Engineer: Leucine, alanine and phenylalanine sit among lysines, arginines and asparagines at this site, so a binder has to cover greasy surface while accommodating polar groups. The target is oyster tetratricopeptide repeat protein 32, or possibly one domain of it.

Target: MNLFIILGNRERSEKLALAFNNRGFLKYKAVDFDGAITDYTESLKLNTSSCITYYNRGTVLYRLSKFDDAIMDMKKALSLDPSFEPAQTGLRCAQQDRENKLKRGW

Starting binder, 76 residues: GEEAEREYIERLEALSKLTKRLYKEFNRVMKEADGSDDDEEAIRLFKKALRITTMIIRVILRQEEVSRRLEEVRRR

Analyst: The structures and effects on binding all come from a model, with nothing measured. Each variant is compared with the template, the best design so far. The starting binder has no reliably predicted position on the target.

Engineer: What does T53E do in the binder's second helix?

Analyst: It is neither a better nor a poorer predicted binder. With threonine or charged glutamate, the docking is too uncertain to assign contacts.

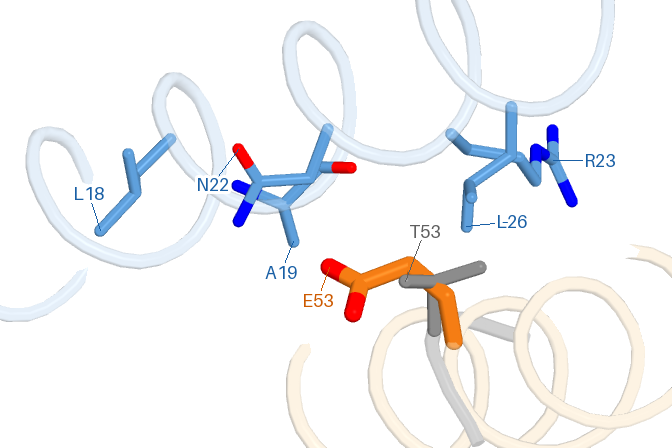
T53E near target L18, A19, N22, R23 and L26, with the old side chain gray, the new one orange and target residues blue. In every panel, a dashed line is a polar contact in that particular model; the text counts only contacts that most of the models share.

Engineer: And L50M, in the same helix?

Analyst: Predicted binding is about level. Methionine is a more flexible hydrophobic residue, but the binder's placement stays unresolved.

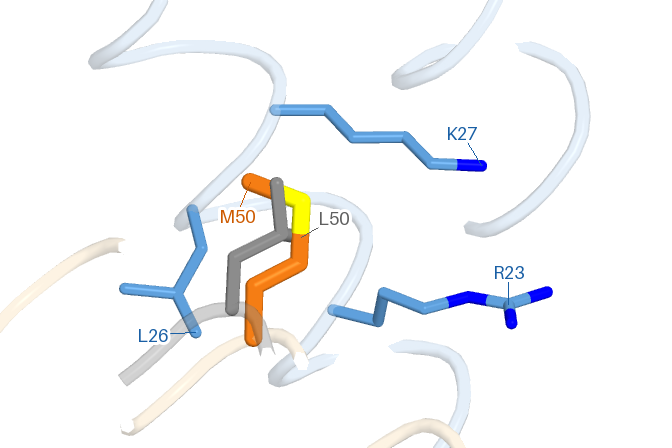
L50M with target R23, L26 and K27.

Engineer: What about I60W, further along?

Analyst: This is a poorer predicted binder. Tryptophan adds much bulk, though without a dependable complex I cannot point to a clash.

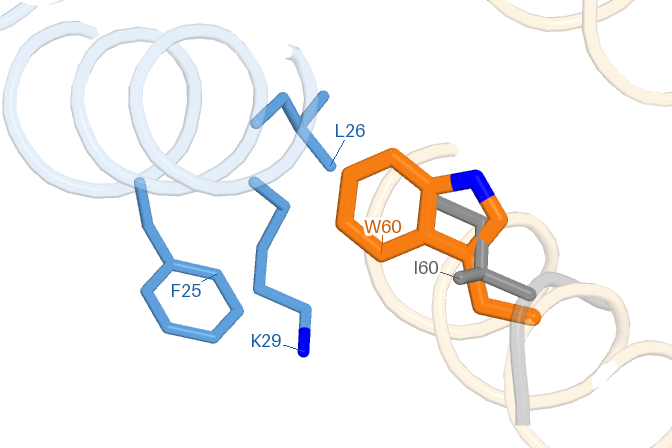
I60W with target F25, L26 and K29, the old binder overlaid on the new pose.

Engineer: How does T54V fare?

Analyst: It too is a poorer predicted binder. Valine replaces a hydroxyl with a methyl, but neither design docks clearly enough to show why that matters.

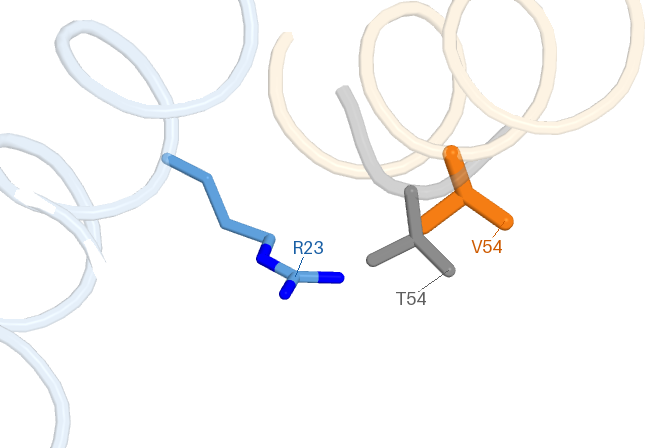
T54V with target R23.

Engineer: And I60K?

Analyst: Lysine makes a poorer predicted binder. It puts a positive charge where a hydrocarbon was; with the placement still uncertain, no contact explains the result.

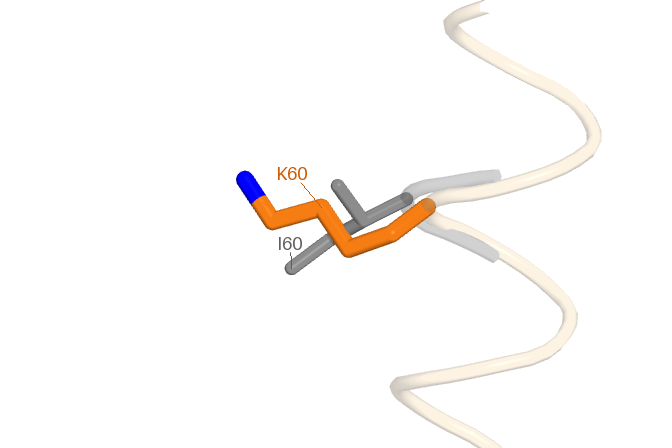
I60K, the old binder overlaid on the new pose, with no target residue close enough to draw.

Engineer: What about F26Y, in the first helix?

Analyst: The variant is a far better predicted binder and becomes the template. The complex is now well defined, with binder Y26 against target N22. A ring bearing a hydroxyl may suit that polar neighbor, although no hydrogen bond between them is predicted.

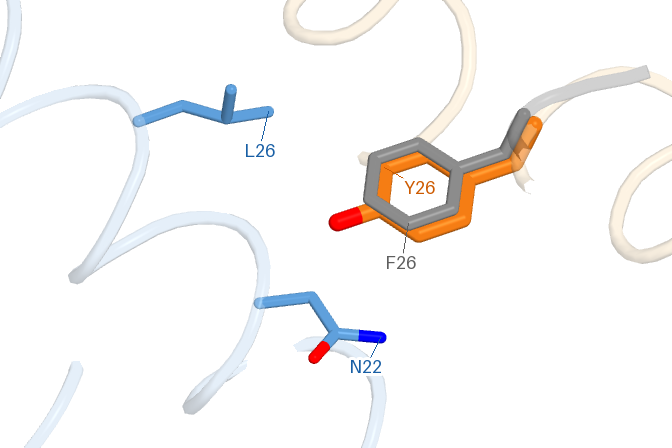
F26Y with target N22 and L26.

Engineer: How does I57Q compare, in the second helix?

Analyst: It is a far poorer predicted binder. Binder I57 nestles among target L16, A19, F20 and R23, and with glutamine the docking becomes unreliable again. This largely hydrophobic patch probably accommodates an amide badly.

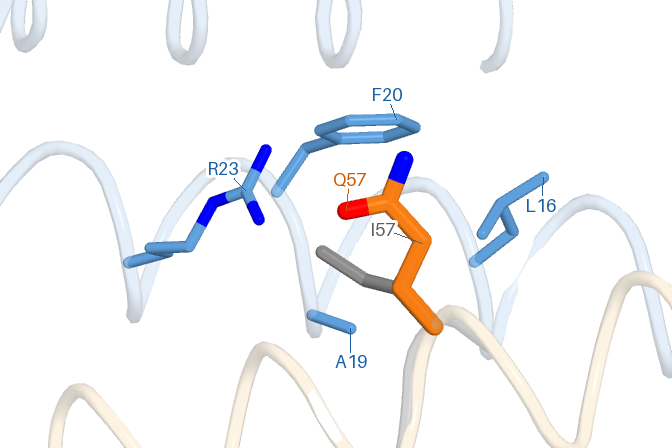
I57Q with target L16, A19, F20 and R23, the variant overlaid on the earlier pose.

Engineer: And M30L, in the first helix?

Analyst: The result is a much poorer predicted binder. Methionine rests against target L26, which leucine only grazes. Both are hydrophobic, so the reach of the unbranched chain seems to matter.

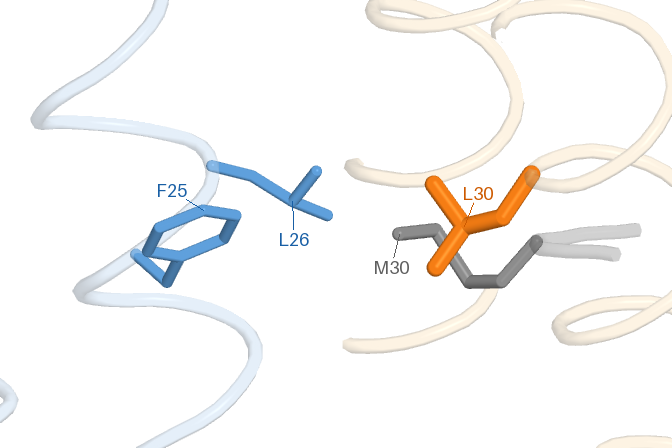
M30L with target F25 and L26.

Engineer: What does the reverse exchange, L61M, do in the second helix?

Analyst: It gives a poorer predicted binder. Leucine only brushes target L16, whereas methionine lies against it, so the contacts do not explain the decline.

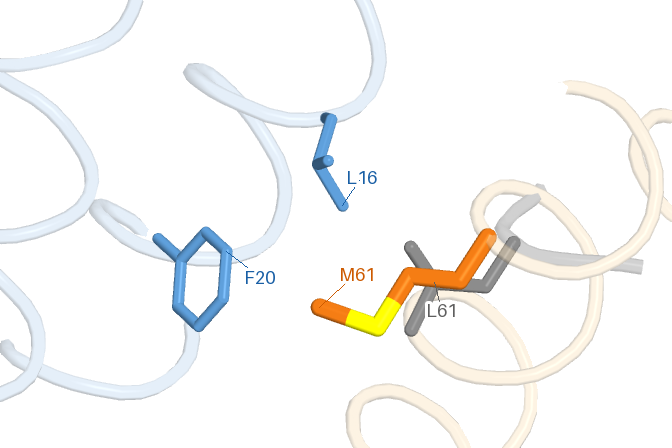
L61M with target L16 and F20.

Engineer: What about I60R?

Analyst: Arginine makes a far poorer predicted binder. Binder I60 sits against target R12, K15 and L16, and the mutation leaves no trustworthy docking. Positive charge beside R12 and K15 is plausibly repelled, which would fit the lysine result too.

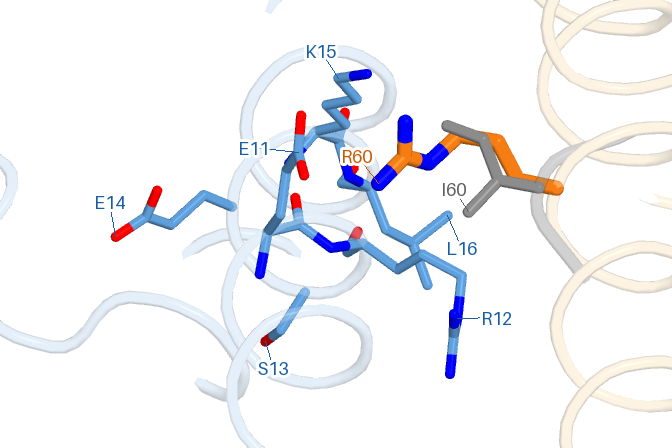
I60R with target R12, K15, L16 and neighbors, the variant overlaid on the earlier pose.

Engineer: And Q63H, a turn further on?

Analyst: This is a far better predicted binder, and the new template with Y26 retained. Glutamine contacts target R12; histidine keeps that contact, adds a hydrogen bond to it and reaches target L7. Binder L12 and S16 also now meet target I6, and S16 hydrogen-bonds to the backbone of target L7. The ring, offering both a flat face and polar nitrogens, may help seat the target's N-terminal loop against the binder.

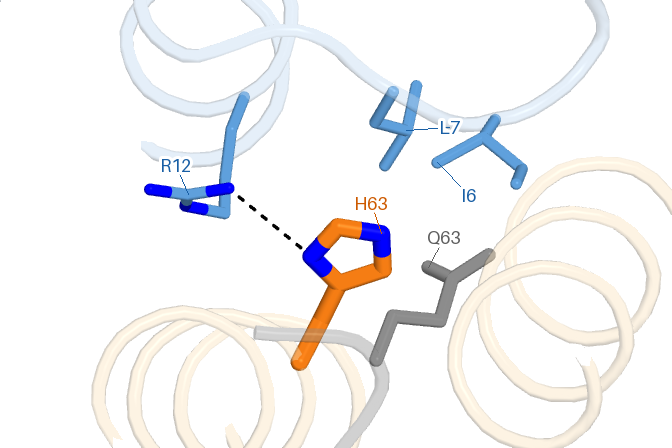
Q63H with target I6, L7 and R12.

Engineer: How does E64D do next door?

Analyst: Aspartate yields a poorer predicted binder. Glutamate lies along target R12, while aspartate forms a salt bridge with it. Binder E13 and S16 gain contacts with target N2 and L7 respectively, but binder H63 loses its hydrogen bond to R12. The shorter acid may draw the arginine away from a more useful partner.

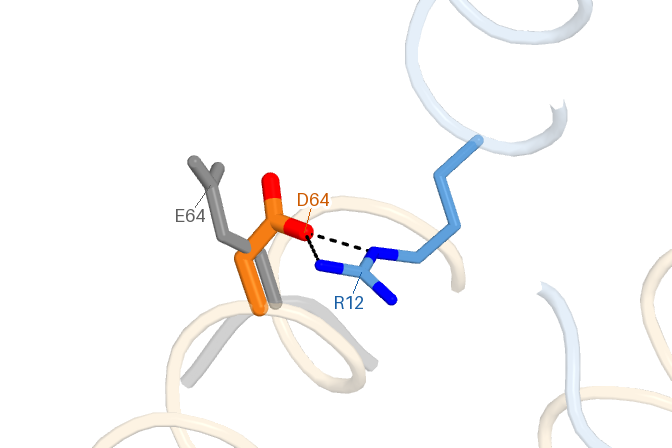
E64D with target R12.

Engineer: What about Y23H, in the first helix?

Analyst: It is a poorer predicted binder. Tyrosine leans on target K15 and L18 and hydrogen-bonds to the backbone of K15 and A19. Histidine keeps only a glancing contact with L18, probably because it is too short to reach those backbone groups.

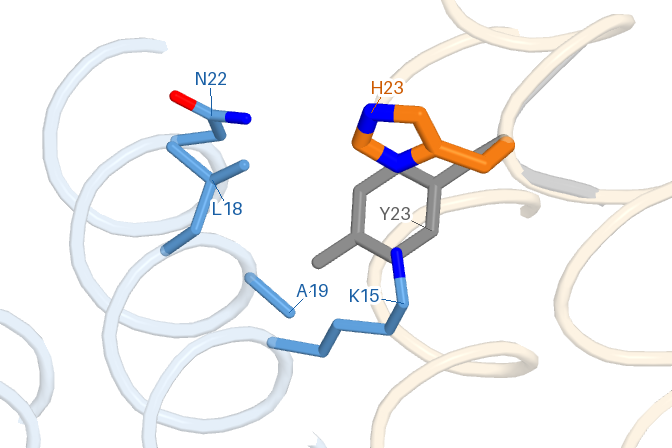
Y23H with target K15, L18, A19 and N22.

Engineer: And F46I, in the second helix?

Analyst: That variant is a much poorer predicted binder. Both side chains contact target L26 and K29, but elsewhere binder S16, T19 and L50 lose their packing with target I6, L7 and R23 respectively. Replacing the broad ring may shift how the whole binder sits.

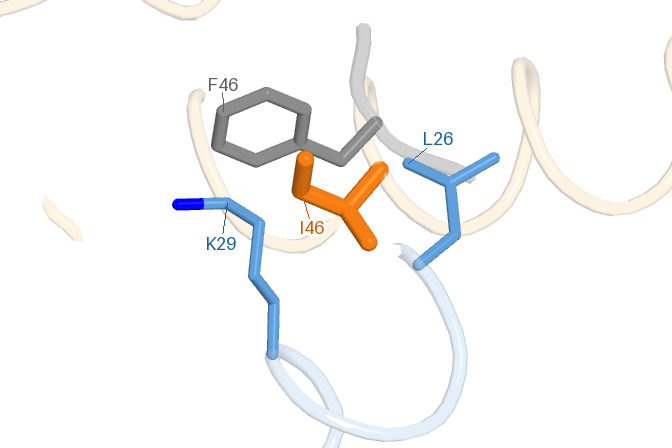
F46I with target L26 and K29.

Engineer: What about F46Y?

Analyst: Predicted binding is essentially unchanged, so the template keeps phenylalanine. Tyrosine meets the same target L26 and K29, suggesting that the ring matters and the hydroxyl adds little.

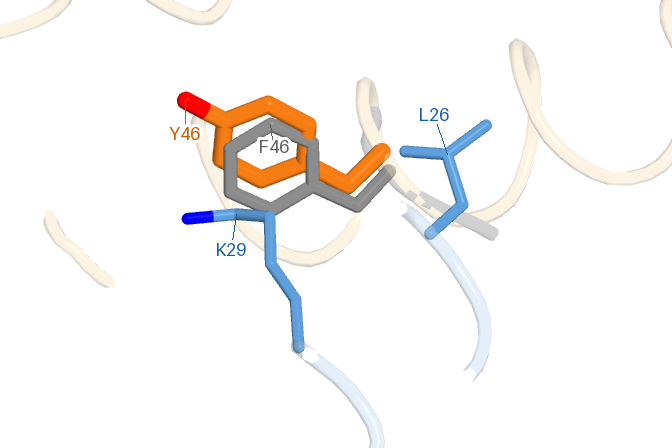
F46Y with target L26 and K29.

Engineer: And I60L?

Analyst: Leucine makes a better predicted binder and joins the template. It keeps isoleucine's contacts with target K15 and L16 and gives up R12, while binder S16 gains packing against target L7. Taken with tryptophan, lysine and arginine, this suggests a preference for a medium-sized aliphatic residue, with leucine's branching fitting better.

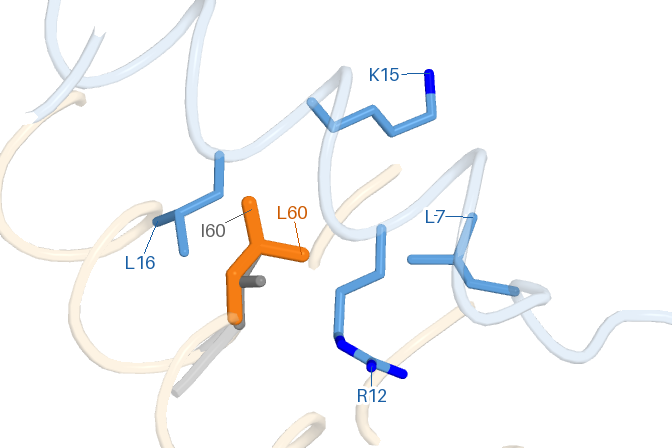
I60L with target L7, R12, K15 and L16.

Engineer: Which design is best overall?

Analyst: The one carrying F26Y, Q63H and I60L. It is a far better predicted binder than the start, with a confidently modelled interface.

Final binder: GEEAEREYIERLEALSKLTKRLYKEYNRVMKEADGSDDDEEAIRLFKKALRITTMIIRVLLRHEEVSRRLEEVRRR

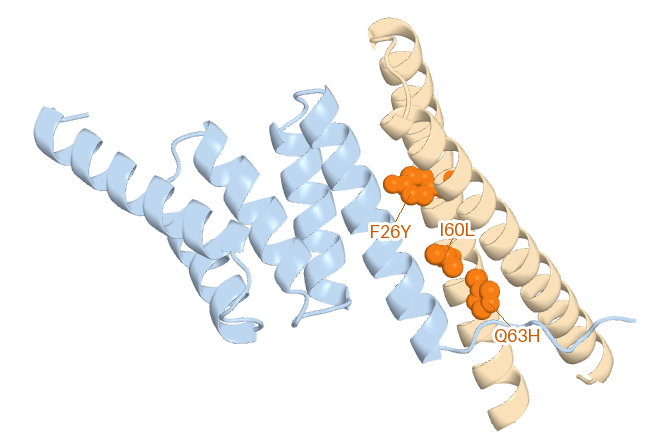
The final complex, target pale blue and binder pale orange, with side chains that differ from the start as orange spheres.

Engineer: So what does this target want from a binder?

Analyst: The predictions favor a hydrophobic center, with binder I57 on the patch around target L16, A19 and F20, and binder L60 against target K15 and L16. Target L26 is best covered by methionine at binder position 30 and an aromatic ring at 46.

Polar parts of the site suit rings with polar groups: binder Y23 at the backbone of target K15 and A19, Y26 beside target N22, and H63 at target R12 and L7. Binder S16 holds the target's loop, while T54 hydrogen-bonds to target R23, and S67 and E71 to target N9, though no variant tests these bonds directly in a well-defined complex.

On the binder, the predictions argue against glutamine at 57, positive charge or great bulk at 60, methionine at 61, losing the ring at 46, and shorter side chains at 23, 30 or 64, even when a salt bridge comes in exchange.